# A minibinder against a DUF1877 protein

Our target was a DUF1877 domain-containing protein from Gammaproteobacteria, and the sequence may represent just one domain of it. The site was a largely helical surface with adjoining loops, where nonpolar side chains lay among charged and polar ones.

The target sequence: MMSSLIHLYLVDEDVYPNTLTGDDEAKYQALLRITEDEAIRWQSLELNMRGFIPALATWDKIAGNSKLLSVCSFHYYPHQLIGPAADLSGSFGFFPAKMVQDLFSVMQKHYDFDLDSPKGHDIIEAIEAELGEVDFQAYEIVRDRYFVSFRDAAEQGKAIVVLIED

The starting binder, 90 residues long: MTREEKKREYEEALAEALRLAQEAADEAEDELTAKFILLIAKATIDHAREEFEEYMKTGDLGSFSLAISLLYGVIGYLRHKIRKARARRQ

Backbone model:
Amino acid sequence: MMSSLIHLYLVDEDVYPNTLTGDDEAKYQALLRITEDEAIRWQSLELNMRGFIPALATWDKIAGNSKLLSVCSFHYYPHQLIGPAADLSGSFGFFPAKMVQDLFSVMQKHYDFDLDSPKGHDIIEAIEAELGEVDFQAYEIVRDRYFVSFRDAAEQGKAIVVLIED
Amino acid sequence: MTREEKKREYEEALAEALRLAQEAADEAEDELTAKFILLIAKATIDHAREEFEEYMKTGDLGSFSLAISLLYGVIGYLRHKIRKARARRQ
Repeated sequence: MMSSLIHLYLVDEDVYPNTLTGDDEAKYQALLRITEDEAIRWQSLELNMRGFIPALATWDKIAGNSKLLSVCSFHYYPHQLIGPAADLSGSFGFFPAKMVQDLFSVMQKHYDFDLDSPKGHDIIEAIEAELGEVDFQAYEIVRDRYFVSFRDAAEQGKAIVVLIED
Repeated sequence: MTREEKKREYEEALAEALRLAQEAADEAEDELTAKFILLIAKATIDHAREEFEEYMKTGDLGSFSLAISLLYGVIGYLRHKIRKARARRQ
């Protein structure tokens, strides 16, 4: 199975465009250029999607109401830039600065959650029952890299752009 | 937009997201891919529902904007997955 590259860019929210023109590819390329030109900090992960998706789902279950999977998982969030029913690739997501701060608060509360605890075992069992055998080593990689990226962005009042390349 | 118009927009976007989620899962190349698509769609729809319910409770326009953004975002994701799945079959 192929790995994907998950890129996390920290950007000033106000440089992210309110509108884009052109077809879907032109809009994608414009967002990519703006993100890469304006990013203050960039991190990349190389992970199989069978590891990445369950890692995010695990975070959501640990937190109870964390929205990491719904926001981090291939959503183009600021639909106002391109209008309703936009047909941009689902590989390009956006966390506004306020959402970054809210999610980091949740990450801080649960960073030290013990997956070897009885509750941790229940969570792992639930994930595996739904998704089959998964590589939870990816959980620690995602936890640590998302934590650092969200911490740094939250402290600086920055937004985060997620780009996933297959 | 009135409150009634916002509710209608939310309900229409929700219905479209649910329809596309099923279509994308049906078009998926294997069962695991379909499960991932449905998991992402469910998480996003649940998040949007929570934000829309907050809007209905408090009138907070930010919650409505987020709910709509989440639904349109997942619609875009699902359309992309359907397009890719169909391209693979050609």

Every structure and binding outcome here was computed, and none was measured. A script chose the substitutions, and each design was compared with its parent, the best design up to that point.

At the start, the binder's helix 2 ran past target R50, I53, K67, L69 and L131, while its helix 3 faced target Y77, H79, D87 and M99.

## The polar contacts and the face of helix 3

We began with H47Q/R83L. Binder H47 had rested against target K67 and S70, donating or accepting a hydrogen bond at S70, and binder R83 had formed a salt bridge with target D87. The model suggested that the pair left affinity lower than before. No reliable binding mode emerged. Leucine could not keep the salt bridge and glutamine lacked the ring, so either loss might have mattered.

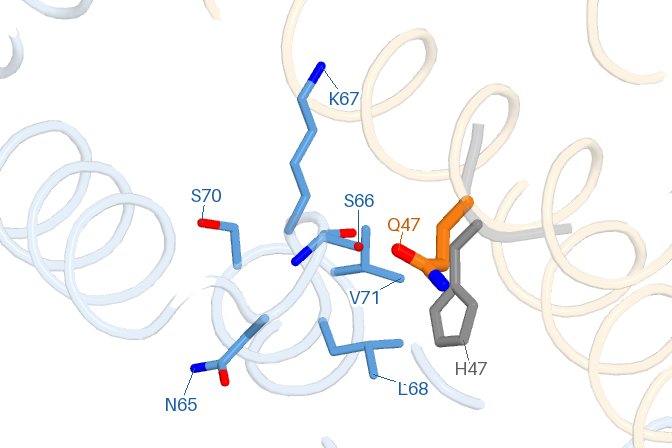
H47Q near target K67 and S70, with the old side chain gray, the new one orange and target residues blue. Here and below, any dashes link polar atoms that lie close in one sampled model; the text goes by what most predictions agree on, which may be fewer bonds.

Next came L70E, at a helix 3 leucine that only grazed target S70 and V71. This substitution was predicted to disfavor binding, and the complex became uncertain. Such light contacts explained little, though a charge may have been costly where the leucine had been partly sheltered.

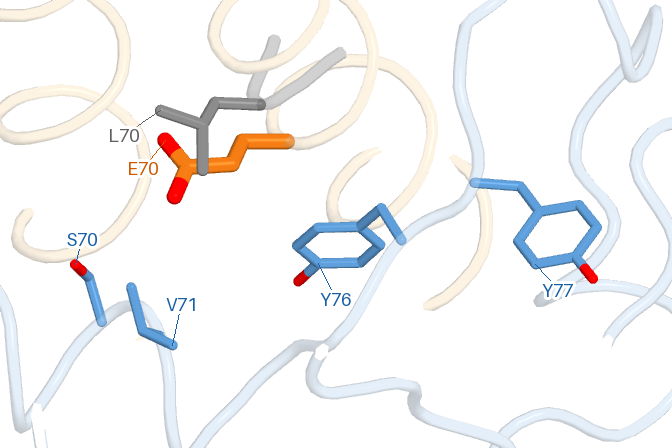
L70E beside target S70, V71, Y76 and Y77.

In A43S/G73L, the binder's alanine had sat against target L69, and its glycine had just reached target H75 and Y76. The pair was expected to weaken the complex, and the binder could not be placed with confidence. A hydroxyl facing a leucine, or bulk where there had been no side chain, might have been responsible.

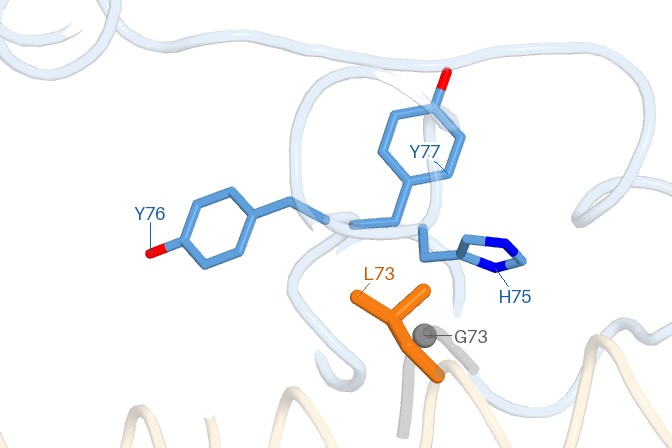
G73L near target H75, Y76 and Y77.

K35E/Y72W changed a lysine that brushed target E130 and L131, and a tyrosine that leaned on target H79. Predicted affinity turned out lower, with no dependable structure. Perhaps the new glutamate repelled E130, or the larger ring fitted poorly at H79.

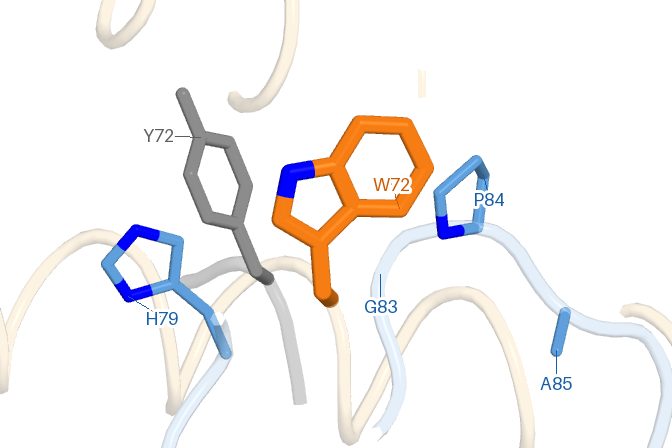
Y72W with target H79, G83, P84 and A85.

## Around target K67

E50W replaced the binder glutamate that formed a salt bridge with target K67. The model suggested that affinity stayed about where it was, so the parent was kept. The tryptophan hardly met K67, but binder S69 gained a hydrogen bond to the backbone of target H79, and binder H80 gained packing and a hydrogen bond with target D87. The salt bridge seemed dispensable here, possibly because those gains offset it.

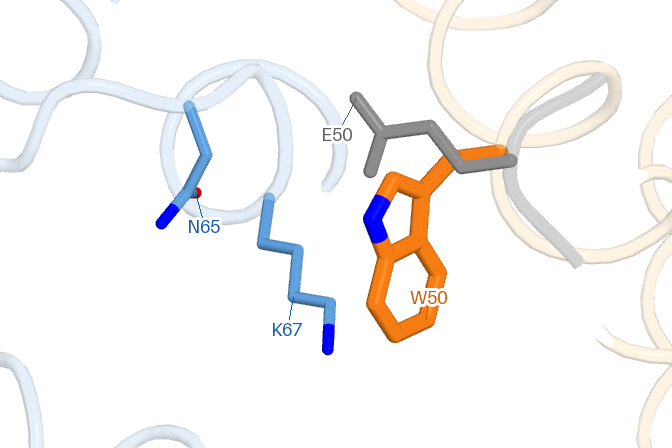
E50W beside target N65 and K67.

E50Y put a different aromatic residue in place of that same partner of K67. It was computed to disfavor binding and gave no trustworthy arrangement. Since tryptophan had also given up the salt bridge, that loss alone could not explain the result, and the difference between the rings remained unclear.

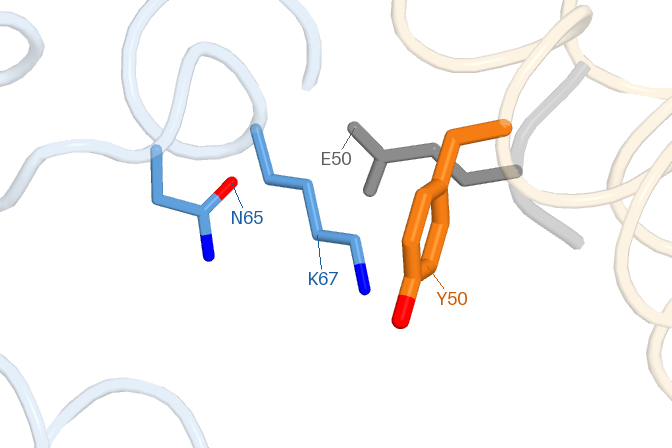
E50Y beside target N65 and K67.

E50L/L70N changed both the glutamate paired with target K67 and the leucine skimming target S70 and V71. We were left with a complex that was expected to be weaker, and whose geometry was unresolved. A polar residue at binder position 70 may again have been unwelcome, but its effect could not be separated from that of E50L.

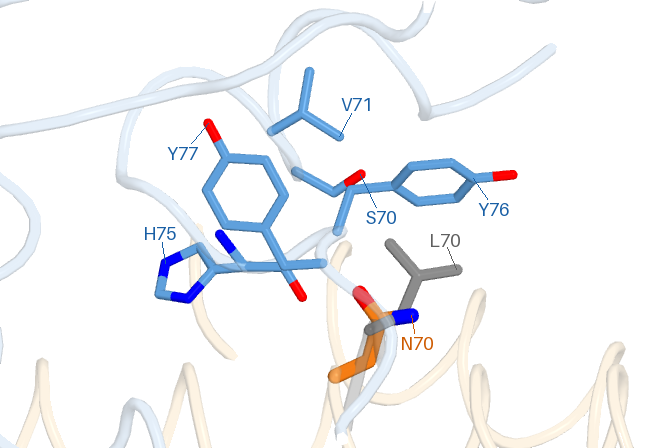
L70N among target S70, V71, H75, Y76 and Y77.

E50Y/L70E combined two earlier substitutions, again at the K67 salt bridge and the light contact with target S70 and V71. Computed affinity came out lower, without a convincing binding mode. Each had been unfavorable alone, and neither appeared to rescue the other.

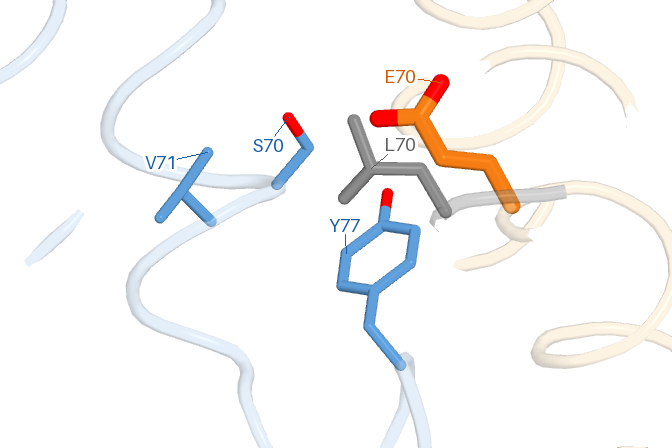
L70E near target S70, V71 and Y77.

## The nonpolar faces of the two helices

I40K/A43L altered the middle of helix 2, where the isoleucine had contacted target I53 and F74 and the alanine had met target L69. The model suggested lower affinity and could not settle on a placement. Lysine probably brought charge into a nonpolar patch, and leucine may have crowded the alanine's space.

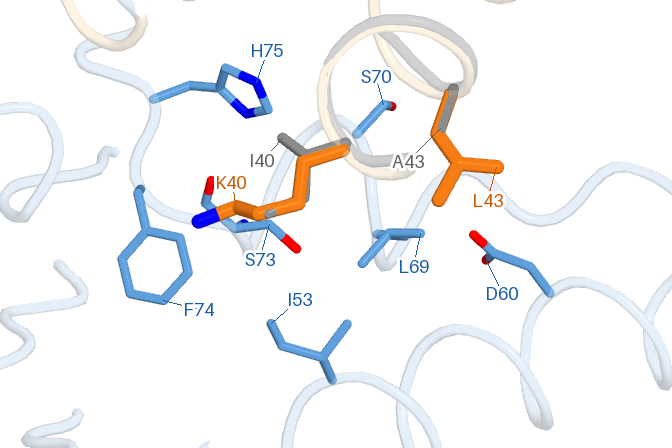
I40K/A43L laid onto the parent's pose, with target I53, L69, S73 and F74.

L32I changed a residue near the start of helix 2 that had lain against target R50 and L131. It was predicted to favor binding, and this design became the parent. The isoleucine kept the R50 contact but no longer packed against L131, so its own contacts did not explain the gain. Branching closer to the backbone may have subtly changed how the helix sat.

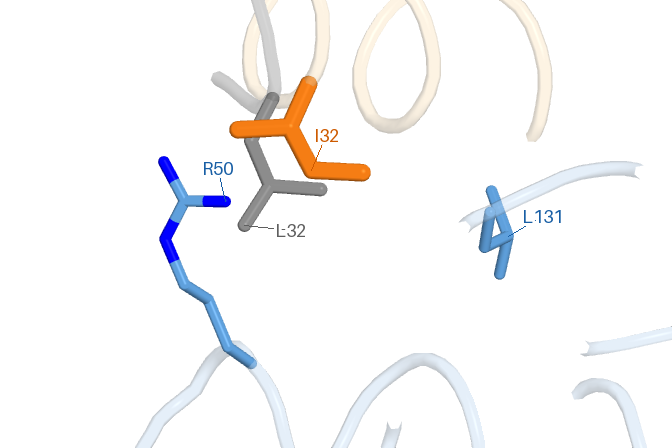
L32I with target R50 and L131.

On that parent came G73L/R79L. The binder's glycine had been at the fringe of target H75, and its arginine at the fringe of target P84 and A85. The pair was expected to weaken the complex, and no clear docking remained. Both designs containing G73L had now lost ground, which hinted at limited room, although it was never tested alone.

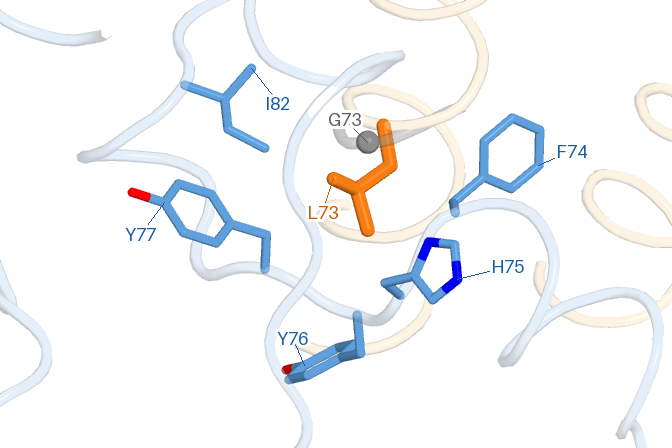
G73L near target F74, H75, Y76 and Y77.

In K35Y/F36D, the lysine had been hydrogen-bonded to the backbone of target E130, and the phenylalanine had nestled among target R50, I53, P54 and L131. Predicted affinity turned out far lower, with no credible bound structure. Placing a small, charged aspartate in that mostly nonpolar cluster was a likely cause, though losing the lysine's bond could also have contributed.

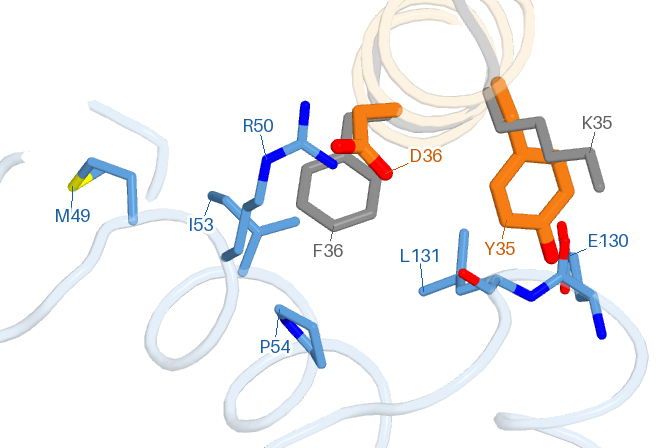
K35Y/F36D laid onto the parent's pose, with target R50, I53, P54, E130 and L131.

## The surface around target M99

H47W/S69L replaced the histidine that packed on target K67 and S70, with its hydrogen bond to S70, and a serine that lay against target Y76. The model suggested far higher affinity, and both substitutions were carried forward.

The binder shifted on the target. Its W47 lost the hydrogen bond but still covered K67 and S70, and now reached target M99, D102 and L103. Binder L69 met target F74, Y77, P96 and M99, and binder L70 also gained contact with M99. Broader nonpolar burial probably outweighed both the lost bond and a new, unfavorable approach of binder E51 to target D102. Neither substitution could be credited alone.

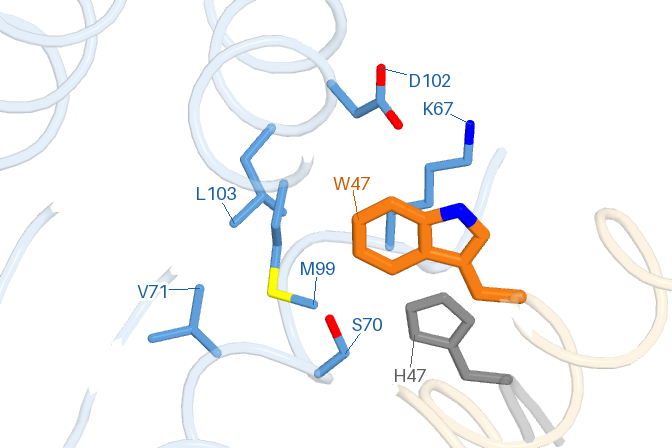
H47W with target K67, S70, M99, D102 and L103.

S63A/L66F followed in helix 3. The serine had no consistent target contact, and the leucine only skimmed target K98, M99 and D102. The pair was predicted to favor binding and gave us a new parent. Binder A63 still had no steady partner, while F66 packed against K98 and M99, and binder L69 and L70 gave up their M99 contacts. The ring may have covered the methionine and the lysine's hydrocarbon stem better, or alanine may have steadied the helix.

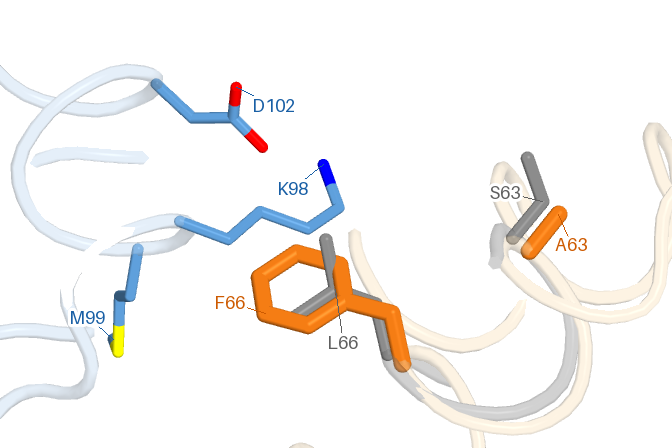
S63A/L66F near target K98, M99 and D102.

W47E/R83H exchanged the tryptophan spanning target K67, S70, M99, D102 and L103, along with an arginine now only marginally touching target D87. The complex was expected to be much weaker, and its structure could not be assigned reliably. Glutamate would surrender a broad packing surface and bring negative charge near D102. That made W47E the likelier cause, though it was not isolated.

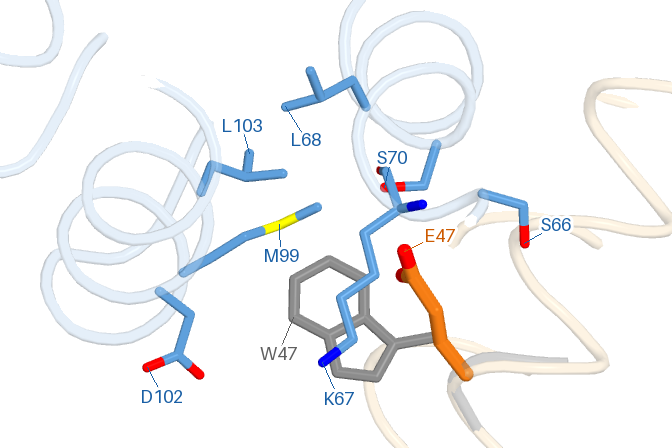
W47E laid onto the parent's pose, with target K67, S70, M99, D102 and L103.

## The patches at target I53 and F74

F36Y/A43M changed the phenylalanine among target R50, I53, P54 and L131, and the alanine against target S66 and L69. Computed affinity came out far lower, and the binder's position was left in doubt. Both replacements were larger, so crowding was plausible, as was a poorly accommodated tyrosine hydroxyl.

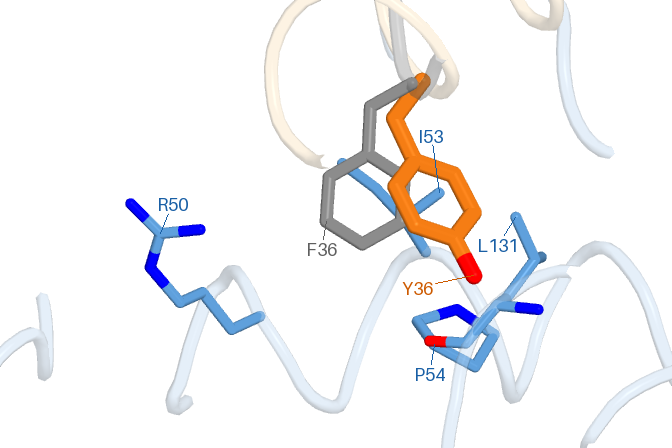
F36Y laid onto the parent's pose, with target R50, I53, P54 and L131.

F36Y/I40W changed the same phenylalanine together with the isoleucine touching target I53, C72 and S73. The model suggested that affinity fell far below the parent's. This time we had a structure to inspect. Binder Y36 hydrogen-bonded to the backbone of target M49 and packed on M49, I53 and L131, but lost R50 and P54. Binder W40 met target M49, I53, L69 and C72, while binder I32 lost a contact with L131 that it had regained in the parent. The added bulk may have disturbed a close fit, and the new contacts evidently did not compensate.

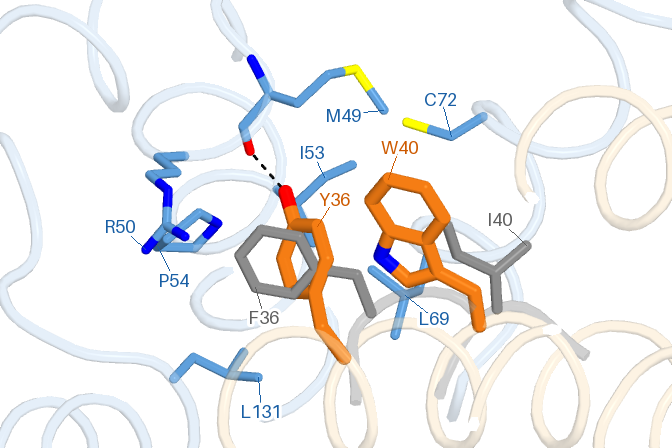
F36Y/I40W among target M49, R50, I53, P54, L69, C72 and L131.

In F36M/L69Y, the phenylalanine again began among target R50, I53, P54 and L131, and the binder's leucine lay against target F74 and P96. The pair had a roughly neutral predicted influence on binding, so the parent stayed. Binder M36 kept all those neighbors except R50. Binder Y69 kept F74 and P96, added target L81 and hydrogen-bonded to the backbone of target F94. Elsewhere, binder E29 lost its salt bridge to R50, and binder I40 lost contact with target S73. Gains and losses may simply have balanced.

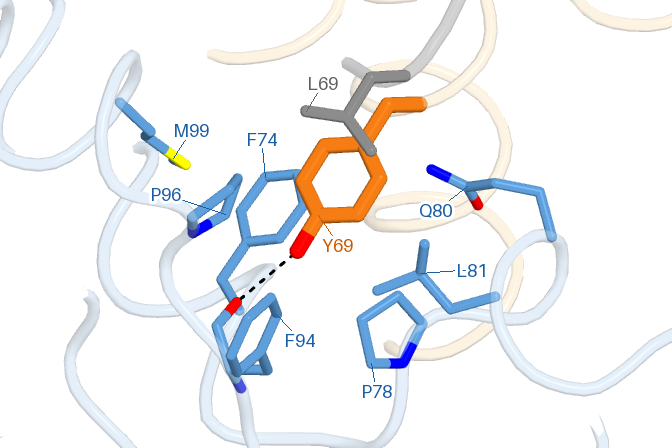
L69Y with target F74, L81, F94 and P96.

## What this target wants

The best design overall carried L32I/H47W/S63A/L66F/S69L. It was predicted to bind far better than the starting binder, with a confidently modelled interface.

Its sequence: MTREEKKREYEEALAEALRLAQEAADEAEDEITAKFILLIAKATIDWAREEFEEYMKTGDLGAFSFAILLLYGVIGYLRHKIRKARARRQ

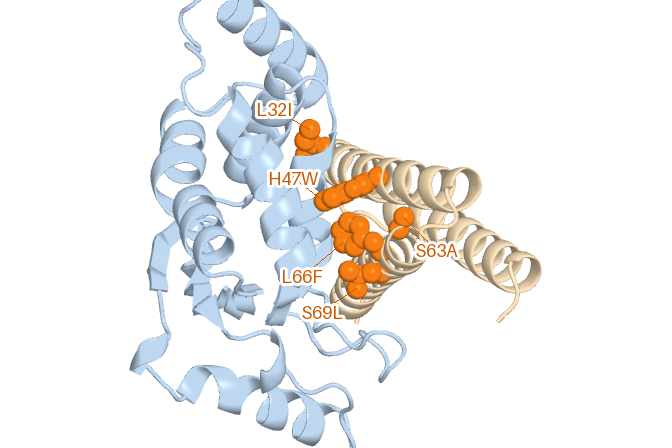
The final complex, with the target pale blue, the binder pale orange and side chains that differ from the start as orange spheres.

The predictions favored a nonpolar stripe along the binder's helix 2, with I32 at target L131, F36 among target R50, I53, P54 and L131, and L39, I40 and a small A43 covering the surface around target I53 and L69. Methionine at position 36 was tolerated in combination with L69Y.

They also favored broad side chains around target M99 and F74. Binder W47 spanned target K67 to L103, binder F66 covered target K98 and M99, and binder L69 and L70 met target F74. Positions 47, 66 and 69 were improved within pairs of substitutions, so their individual shares remained unknown.

Polar contacts completed the modelled interface. Binder E29 and D30 paired with target R50, binder T44 hydrogen-bonded to target S73, and binder E50 paired with target K67, although tryptophan had been tolerated there in the starting design.

The predictions argued against glutamate at binder position 70 and tyrosine at 50. With less certainty, because these came in pairs, they discouraged charge at 36, 40 or 47, tyrosine at 36, and extra bulk at 40, 43 or 73. Overall, they favored preserving the close fit around target I53 while extending nonpolar coverage toward target M99 and F74.